Redesigning an antibody against a Myxococcia acyl carrier protein

The target was an acyl carrier protein from Myxococcia: MSRAEILGRIQLMMKELFELDSVRVQPDARLVEDLELDSLDAIDLAVKVEETTGLAFDEARIRELRTVDDVIVAIEGIVSAQGLPALRSLAPAQTDR

The starting antibody Fv, with heavy and light chains each numbered sequentially, was: VH: QVQLVQSGAEVKKPGSSVKVSCKASGGSIRNLVISWVRQAPGQGLEWMGWIIPIAGKTNYAQKFQGRVIITADESSNTAYMELNSLKSEDTAVYYCAKIPTNAAYVIYWPIVQLLDIWGQGTMVTVSS VL: DIVLTQTPLSLPVSLGDQASISCRSSQSLVNSRGKIYLHWYLQKPGQSPKLLIYKVSNRASGVPDRFSGSGSGTDFTLKISRVEAEDLGVYFCSQDSRDTPLTFGAGTKLELK

Predicted structure:
């Protein structure tokens, strides 16, 4: 699974959850300083990732999230542990939104 | 599901200290943000501070800075709030509560205090 | 600090009445993303507070749909369409949506006439 494919899925999640334009959601974007996310937004993001991958985050391997790249790395770890089919279960946005 | 159970009621003299415990079950205290809020009899709610145990980070309300110490012990899965130099106006029910976020993701994020799970409260009475 | 002013402080009702509780903030609670972190809690007699409404209008899990929240800027309202006995207690609003400490309103006691 390529990082570009994972980024595209994150951009969709961020648009759906936070109304963030994909041009703002780039690997070097800082989640707090650039995207203005807070601890409540982290809940929404974690739930969405779990819904789309079917995987709960491992408490023992939790890492702080600072940039969009950190989210990419976190998802790469999930995909590697379960193999490629986990990302193929990500539904595209169901909507014309 | 996380639950928070607090220590029992205490009666203290002015000038002494109290240390209230807040034991978590159903999850590790390390991954919580624990906030402390008090309520004087017949009064509203007053935030005292929070701790992020995974980061060893605390934030105290200005009113309590220098008098409150919030700690956590991961081995006992328990958070503590210690209030020093007690006065009669410190008579209150003290609550611990958590936010719904896993703290490890948000160590450096702004913490928005939505308190979804509360302990049962600990009455602390300060009288001579 | 942001002051939250609740009115009324006491709201006598009969069961089945509509009830409306106001919370006004000393400054706008709208953040740079247009979000408002104003929440409502219910404290029943002898109990700890329980989350009722978060982010102005979202009901917490298990909260009946007779509860609704609304507002923006500095003025916020909690409404109960038909008061039931289990709704009696003290309602608090809270905010944590700026670079200021968490603060609560003084509370509105919903009680039987």
């Amino acid at each position: 699974m390529s990082r570009a494919e994972i980024l595209g899925r994150i951009q969709l999640m961020m648009k759906e959850l936070f109304e963030l334009d994909s041009v703002r959601v780039q690997p070097d974007a800082r989640l707090v300083e650039d995207l203005e996310l807070d601890s409540l937004d982290a809940i929404d993001l974690a739930v969405k990732v779990e819904e789309t991958t079917g995987l709960a985050f491992d408490e023992a391997r939790i890492r702080e999230l600072r940039t969009v790249d950190d989210v990419i790395v976190a998802i790469e770890g999930i995909v590697s542990a379960q193999g490629l089919p986990a990302l193929r279960s990500l539904a595209p946005a169901q909507t014309d939104r | 599901q996380v639950q928070l159970v607090q220590s029992g009621a205490e009666v203290k003299k002015p000038g002494s200290s109290v240390k209230v415990s807040c034991k978590a079950s159903g999850g590790s205290i390390r991954n919580l943000v624990i906030s402390w809020v008090r309520q004087a009899p017949g009064q509203g709610l007053e935030w005292m501070g929070w701790i992020i145990p995974i980061a060893g980070k605390t934030n105290y309300a200005q009113k309590f800075q220098g008098r409150v110490i919030i700690t956590a012990d991961e081995s006992s899965n328990t958070a503590y709030m210690e209030l020093n130099s007690l006065k009669s106006e410190d008579t209150a029910v003290y609550y611990c509560a958590k936010i719904p976020t896993n703290a490890a993701y948000v160590i450096y994020w702004p913490i928005v205090q939505l308190l979804d799970i509360w302990g049962q409260g600990t009455m602390v009475t300060v009288s001579s | 600090d942001i002051v939250l002013t609740q009115t009324p402080l006491s709201l006598p009702v009969s069961l089945g009445d509509q009830a409306s509780i106001s919370c006004r903030s000393s400054q706008s609670l709208v953040n740079s993303r247009g979000k408002i972190y104003l929440h409502w809690y219910l404290q029943k007699p002898g109990q700890s507070p329980k989350l009722l409404i978060y982010k102005v209008s979202n009901r917490a899990s298990g909260v009946p749909d007779r509860f609704s929240g609304s507002g923006s800027g500095t003025d916020f309202t909690l409404k109960i369409s038909r008061v039931e006995a289990e709704d009696l207690g003290v309602y608090f609003c809270s905010q944590d949506s700026r670079d200021t400490p968490l603060t609560f309103g003084a509370g509105t006691k919903l009680e039987l006439k």

All structures and binding effects described here were computed, so however plausible, they remain predictions.

The first variant was heavy Y105Q + P110M, both in CDR-H3. Y105 lay against target F57 and I62, while P110 touched target V32 and D38 and shared a backbone hydrogen bond with S39. The variant scored far below the starting design, which remained the baseline. No reliable complex emerged, leaving it unclear whether losing the aromatic ring or the rigid proline mattered more.

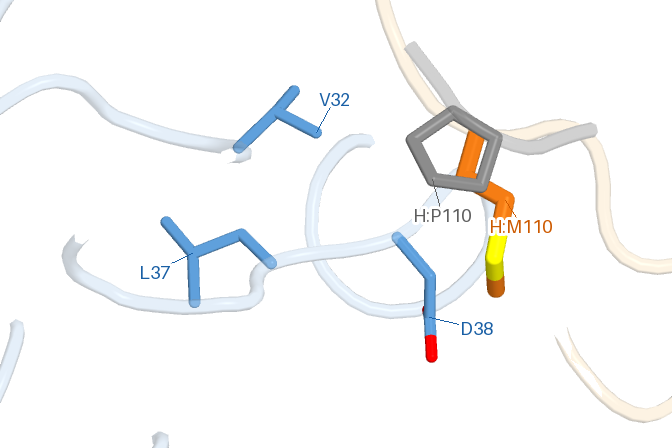
Heavy P110M near target V32, L37 and D38, with the old side chain gray, the new one orange and target residues blue. Throughout, dashed lines are the polar contacts of just the one model drawn; a bond that most other predictions lack is treated as absent in the text.

Next came heavy W109F + I111F. W109 sat among target L31, V32, L37, D38 and A42 and hydrogen-bonded to the L65 backbone, whereas I111 only grazed target S39. Predicted affinity increased, and this became the baseline. F109 gave up the hydrogen bond but kept the packing and added target S39, while F111 stayed peripheral. Light K35 also took over from light R33 in salt bridges to target D38 and D41. The smaller ring may have suited this mostly nonpolar pocket, although the two mutations were not separated.

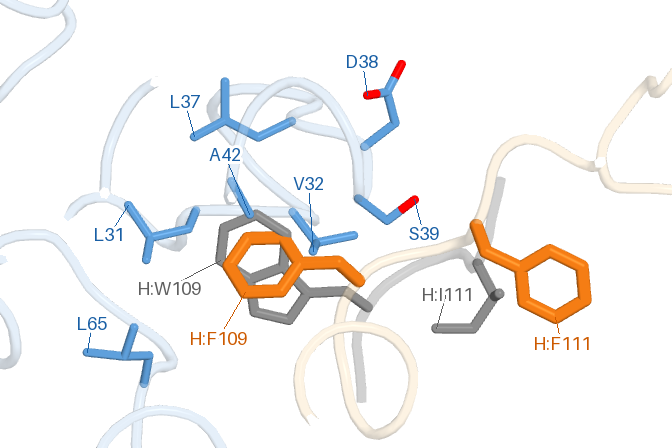
Heavy W109F + I111F with target L31, V32, L37, D38, S39, A42 and L65.

Heavy A104R + light Y37R replaced an alanine resting on target E59 and I62 and a CDR-L1 tyrosine hydrogen-bonded to target D38. This variant ranked lower than the baseline. R104 retained only E59, R37 hardly reached D38, and light K35 lost its salt bridges. Arginine might seem a natural partner for these acids, but neither formed a salt bridge, suggesting that placement mattered more than charge alone.

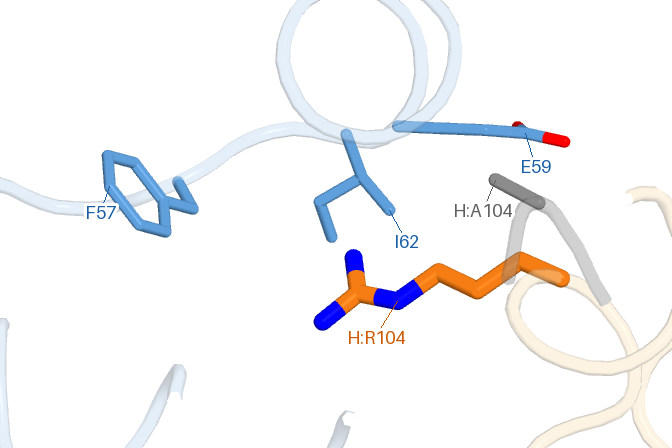
Heavy A104R with target F57, E59 and I62.

In heavy I54K + Y105N, the CDR-H2 isoleucine had touched target E59, and the tyrosine had by now settled against target A42, I43, A46 and I62. The pair was predicted to bind more weakly. K54 made a salt bridge with E59, but N105 merely brushed the target, and heavy A104 lost I62. The new ion pair probably could not repay the loss of a ring covering nonpolar helix surfaces.

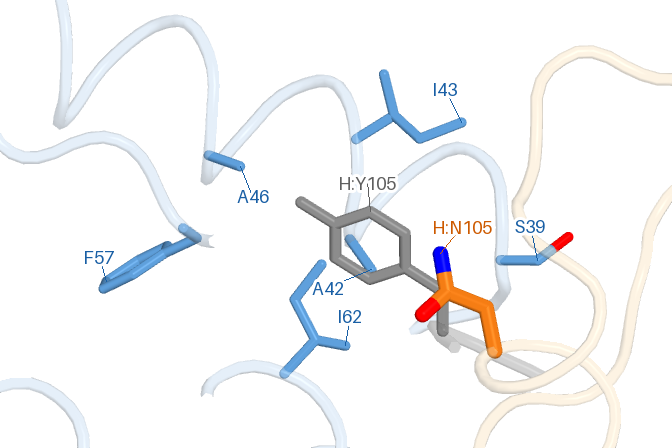
Heavy Y105N with target S39, A42, I43, A46, F57 and I62.

Heavy A104F + F109I added a ring beside target E59 and I62 and removed the one in the pocket around target L31, V32 and L37. Predicted affinity decreased sharply, and the complex could not be modelled with confidence. Crowding at 104 or poor filling by a branched side chain at 109 could each have contributed.

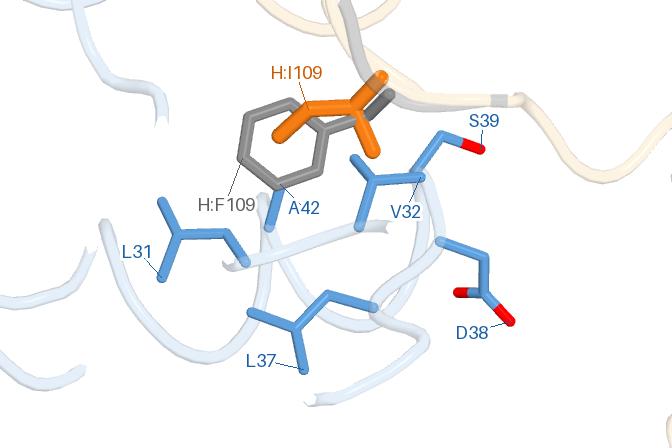
Heavy F109I with target L31, V32, L37, D38, S39 and A42.

Heavy A104V + Y105F altered the neighbours that covered target E59, I62 and the A42, I43 and A46 patch. The variant scored about level with the baseline and was not kept. Both new residues preserved their predecessors' contacts. This suggested that the ring at 105 mattered more than its hydroxyl, and that 104 had room for a modestly larger side chain.

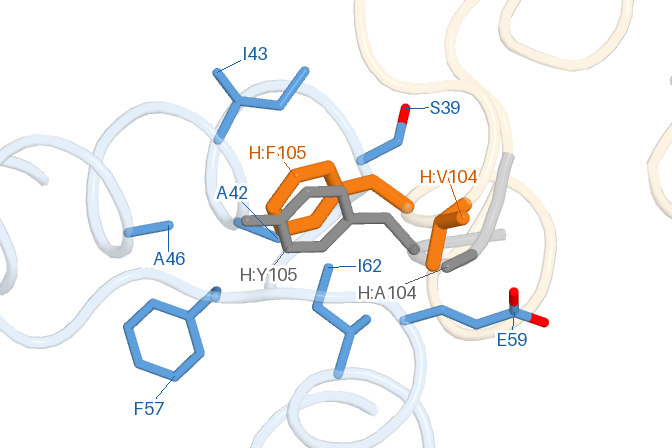
Heavy A104V + Y105F with target S39, A42, I43, A46, F57, E59 and I62.

Heavy V106H + light R33H changed a valine that skimmed target S39 and an arginine lying against target E36. Predicted affinity was essentially unchanged, and the baseline stayed. H106 found no lasting partner, while H33 still leaned on E36. With light K35 supplying the salt bridges in this baseline, the charge at 33 may have been dispensable.

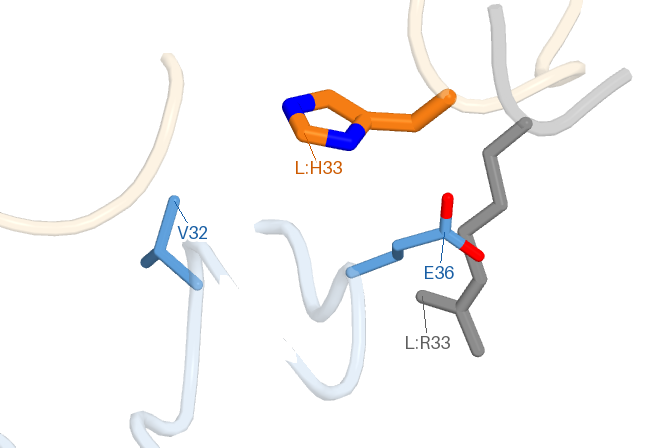
Light R33H with target V32 and E36, the old binder overlaid on the new pose.

Heavy Y105K + light S32A exchanged the ring on the target's nonpolar helical patch and a serine in faint contact with target E36. These mutations were expected to reduce affinity greatly. K105 held only target I62, heavy A104 lost that same residue, and light A32 had no persistent contact. A flexible, charged side chain was probably a poor cover for this patch, echoing the asparagine result.

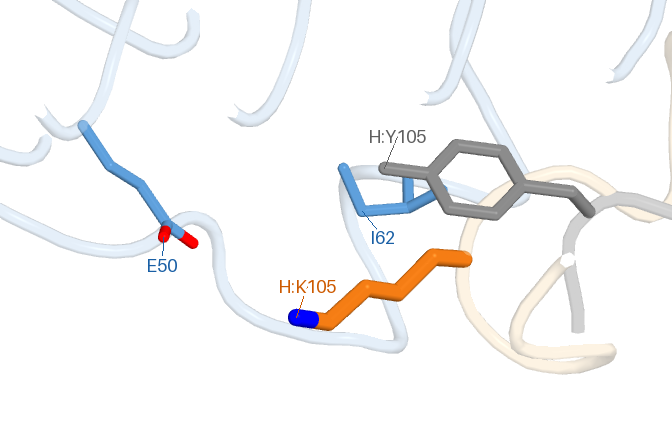
Heavy Y105K with target E50 and I62, the old binder overlaid on the new pose.

Heavy I107L + F109A paired a position without a stable target contact with the ring in the L31, V32 and L37 pocket. The variant ranked far lower and yielded no dependable pose. Alanine would leave most of that pocket empty, making it the likelier cause, though the leucine was not tested alone.

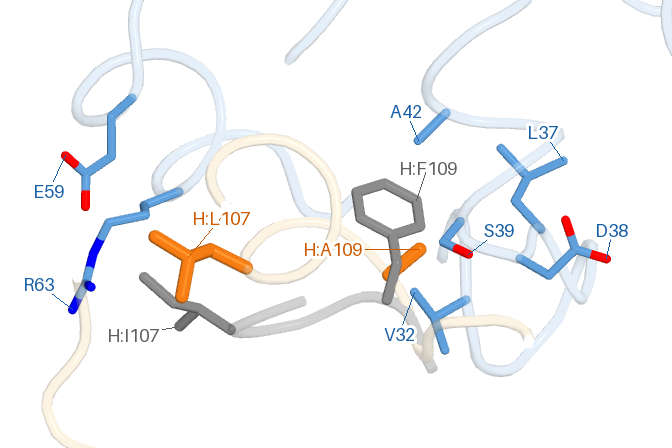
Heavy I107L + F109A with target V32, L37, D38, S39, A42, E59 and R63.

Heavy R30Y + P110V replaced a CDR-H1 arginine salt-bridged to target E59 and the proline beside target V32, D38 and S39. This combination scored below the baseline. Y30 made no steady contact, and V110 lost V32, although its backbone still bonded to S39. The missing salt bridge, reduced packing or a looser loop could have accounted for the decline.

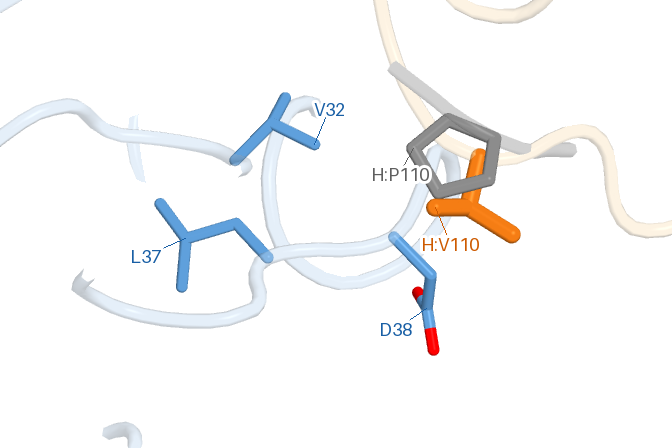
Heavy P110V with target V32, L37 and D38.

Heavy P110V + light Y37R changed two residues that both touched target D38, the tyrosine through a hydrogen bond. The variant was predicted to bind much more weakly, with no trustworthy pose. Each mutation had already appeared in a lower-ranked variant, and together they may have removed too much support around this target loop.

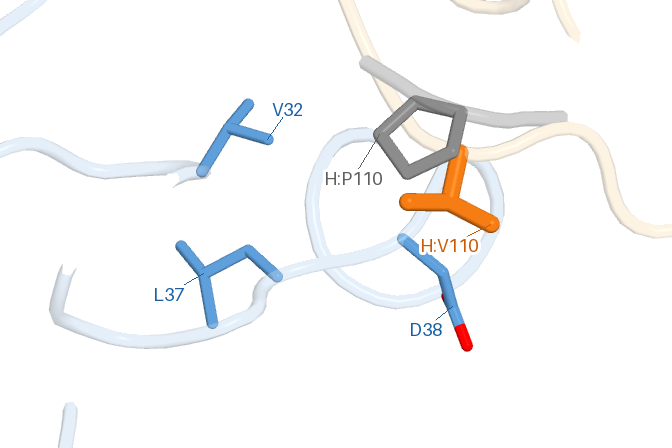
Heavy P110V with target V32, L37 and D38.

Heavy F109L + F111H altered the pocket-filling ring and the residue at the edge of target S39. Predicted affinity fell steeply, and the antibody's placement was uncertain. Leucine is hydrophobic but lacks the broad, flat face of phenylalanine, so shape may have counted here. A contribution from the histidine could not be excluded.

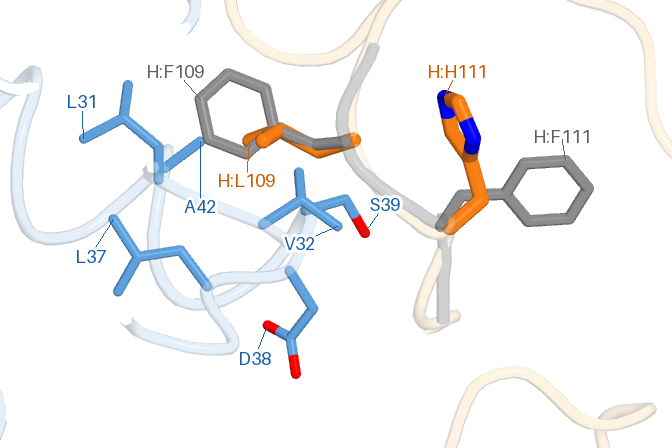
Heavy F109L + F111H with target L31, V32, L37, D38, S39 and A42.

Heavy R30N + N102Y + F109L combined the same pocket mutation with changes to the arginine paired with target E59 and an asparagine just reaching target I43. It scored far below the baseline, again without a credible complex. Every variant with a nonaromatic residue at 109 had now fared this way, which pointed to the ring despite the accompanying mutations.

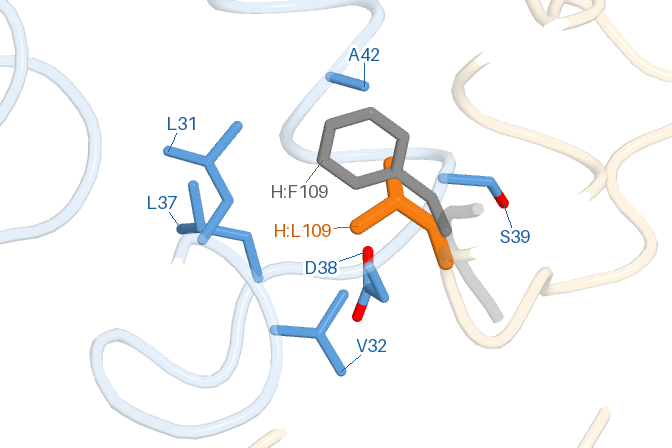
Heavy F109L with target L31, V32, L37, D38, S39 and A42.

Then came heavy P100Y + A104S + light R98K. P100 only grazed target L40 and I43, A104 rested on target E59 and I62, and R98, in CDR-L3, had no consistent contact. The set was expected to enhance affinity and became the baseline. Y100 now packed against L40 and I43, S104 traded I62 for a hydrogen bond to target R63, and heavy N102 gained one to target E59. K98 remained unengaged. Better coverage of the nonpolar helix face and new polar bonds were both plausible reasons, but no mutation could be credited alone.

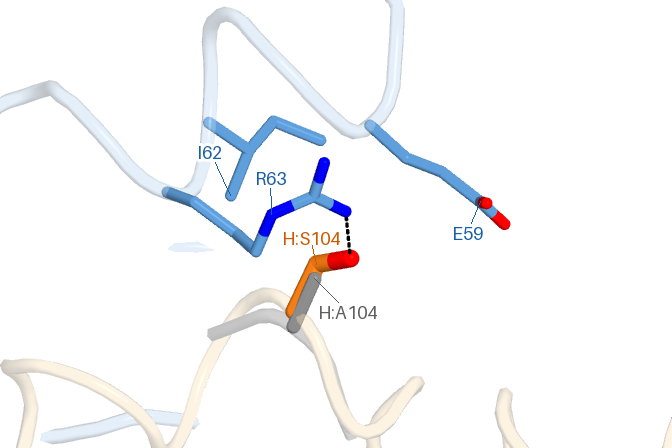
Heavy A104S with target E59, I62 and R63.

Heavy F111I + light K98R restored two starting residues, replacing a phenylalanine that skimmed target S39 and a lysine with no steady partner. This variant was predicted to bind more tightly and was carried forward as the baseline. I111 still only brushed S39, and R98 lightly touched target V32, E36 and L37, while heavy I54 lost target R63 and heavy F109 lost S39. These small shifts did not clearly explain the gain.

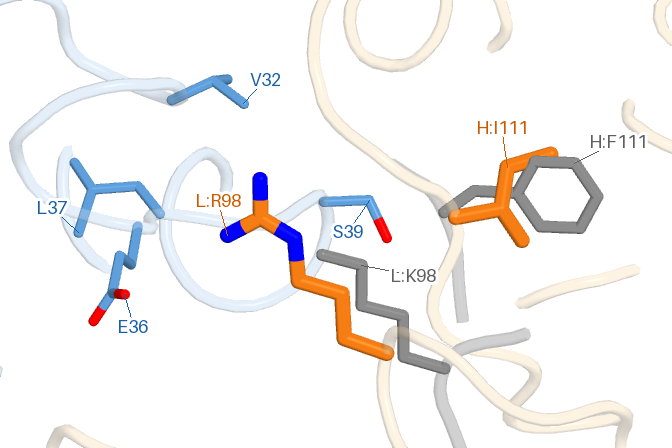
Heavy F111I + light K98R with target V32, E36, L37 and S39.

Heavy Y108M + light R98K changed that arginine again, along with a tyrosine lying against target V32, E33, L65 and R66. The tyrosine also hydrogen-bonded to E33 and to the backbones of V32 and R66. The variant ranked lower, so the baseline stood. M108 touched only target R63 and R66, with none of those bonds, and K98 again lost contact. Methionine probably could not bridge the two target loops as tyrosine had, though the lysine may have shared the cost.

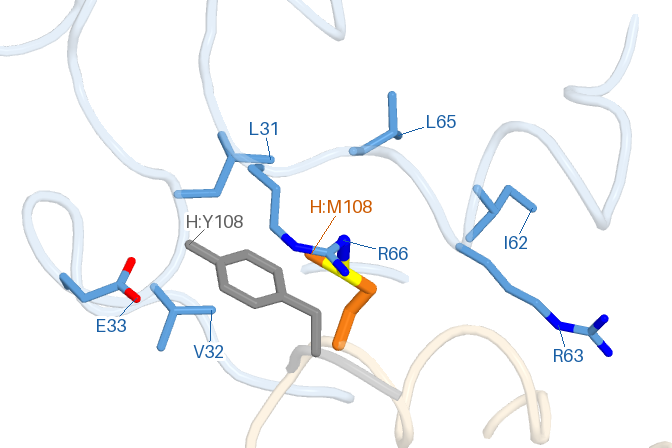
Heavy Y108M with target L31, V32, E33, I62, R63, L65 and R66.

The best design overall carried heavy P100Y + A104S + W109F and the original light chain. It ranked far higher than the start, with a confidently predicted interface: VH: QVQLVQSGAEVKKPGSSVKVSCKASGGSIRNLVISWVRQAPGQGLEWMGWIIPIAGKTNYAQKFQGRVIITADESSNTAYMELNSLKSEDTAVYYCAKIYTNASYVIYFPIVQLLDIWGQGTMVTVSS VL: DIVLTQTPLSLPVSLGDQASISCRSSQSLVNSRGKIYLHWYLQKPGQSPKLLIYKVSNRASGVPDRFSGSGSGTDFTLKISRVEAEDLGVYFCSQDSRDTPLTFGAGTKLELK

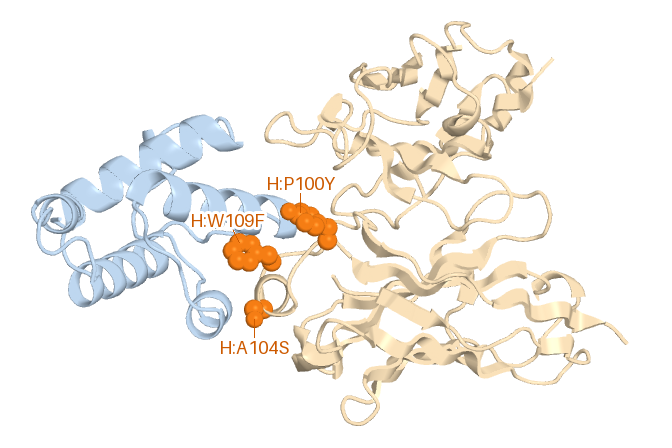
The whole final complex, with the target pale blue, the binder pale orange and side chains that differ from the start as orange spheres.

For this target, the predictions favored a CDR-H3 rich in aromatic rings. Heavy 109 did best with phenylalanine in the pocket formed by target L31, V32, L37, D38 and A42. Heavy 105 suited tyrosine or phenylalanine over target A42, I43, A46 and I62. The favored design also placed heavy Y100 on target L40 and I43, and heavy Y108 between the target loops bearing V32 and R66.

Around those rings, the predictions favored well-placed polar contacts. Heavy 104 suited a small residue, with serine reaching target R63 as heavy N102 bonded to target E59. The backbones of heavy P110 and V112 held target S39. The light chain met the target's acids, with S32 at E36, Y37 at D38, R33 at D38 and D41, and K55 at D44.

The changes to avoid, judging from these combined mutations, were nonaromatic residues at heavy 105, 108 or 109, bulky ones at heavy 104, and replacement of heavy R30, heavy P110 or light Y37. Added positive charge did not raise predicted affinity in variants that also gave up packing or an existing hydrogen bond, even on so acidic a surface.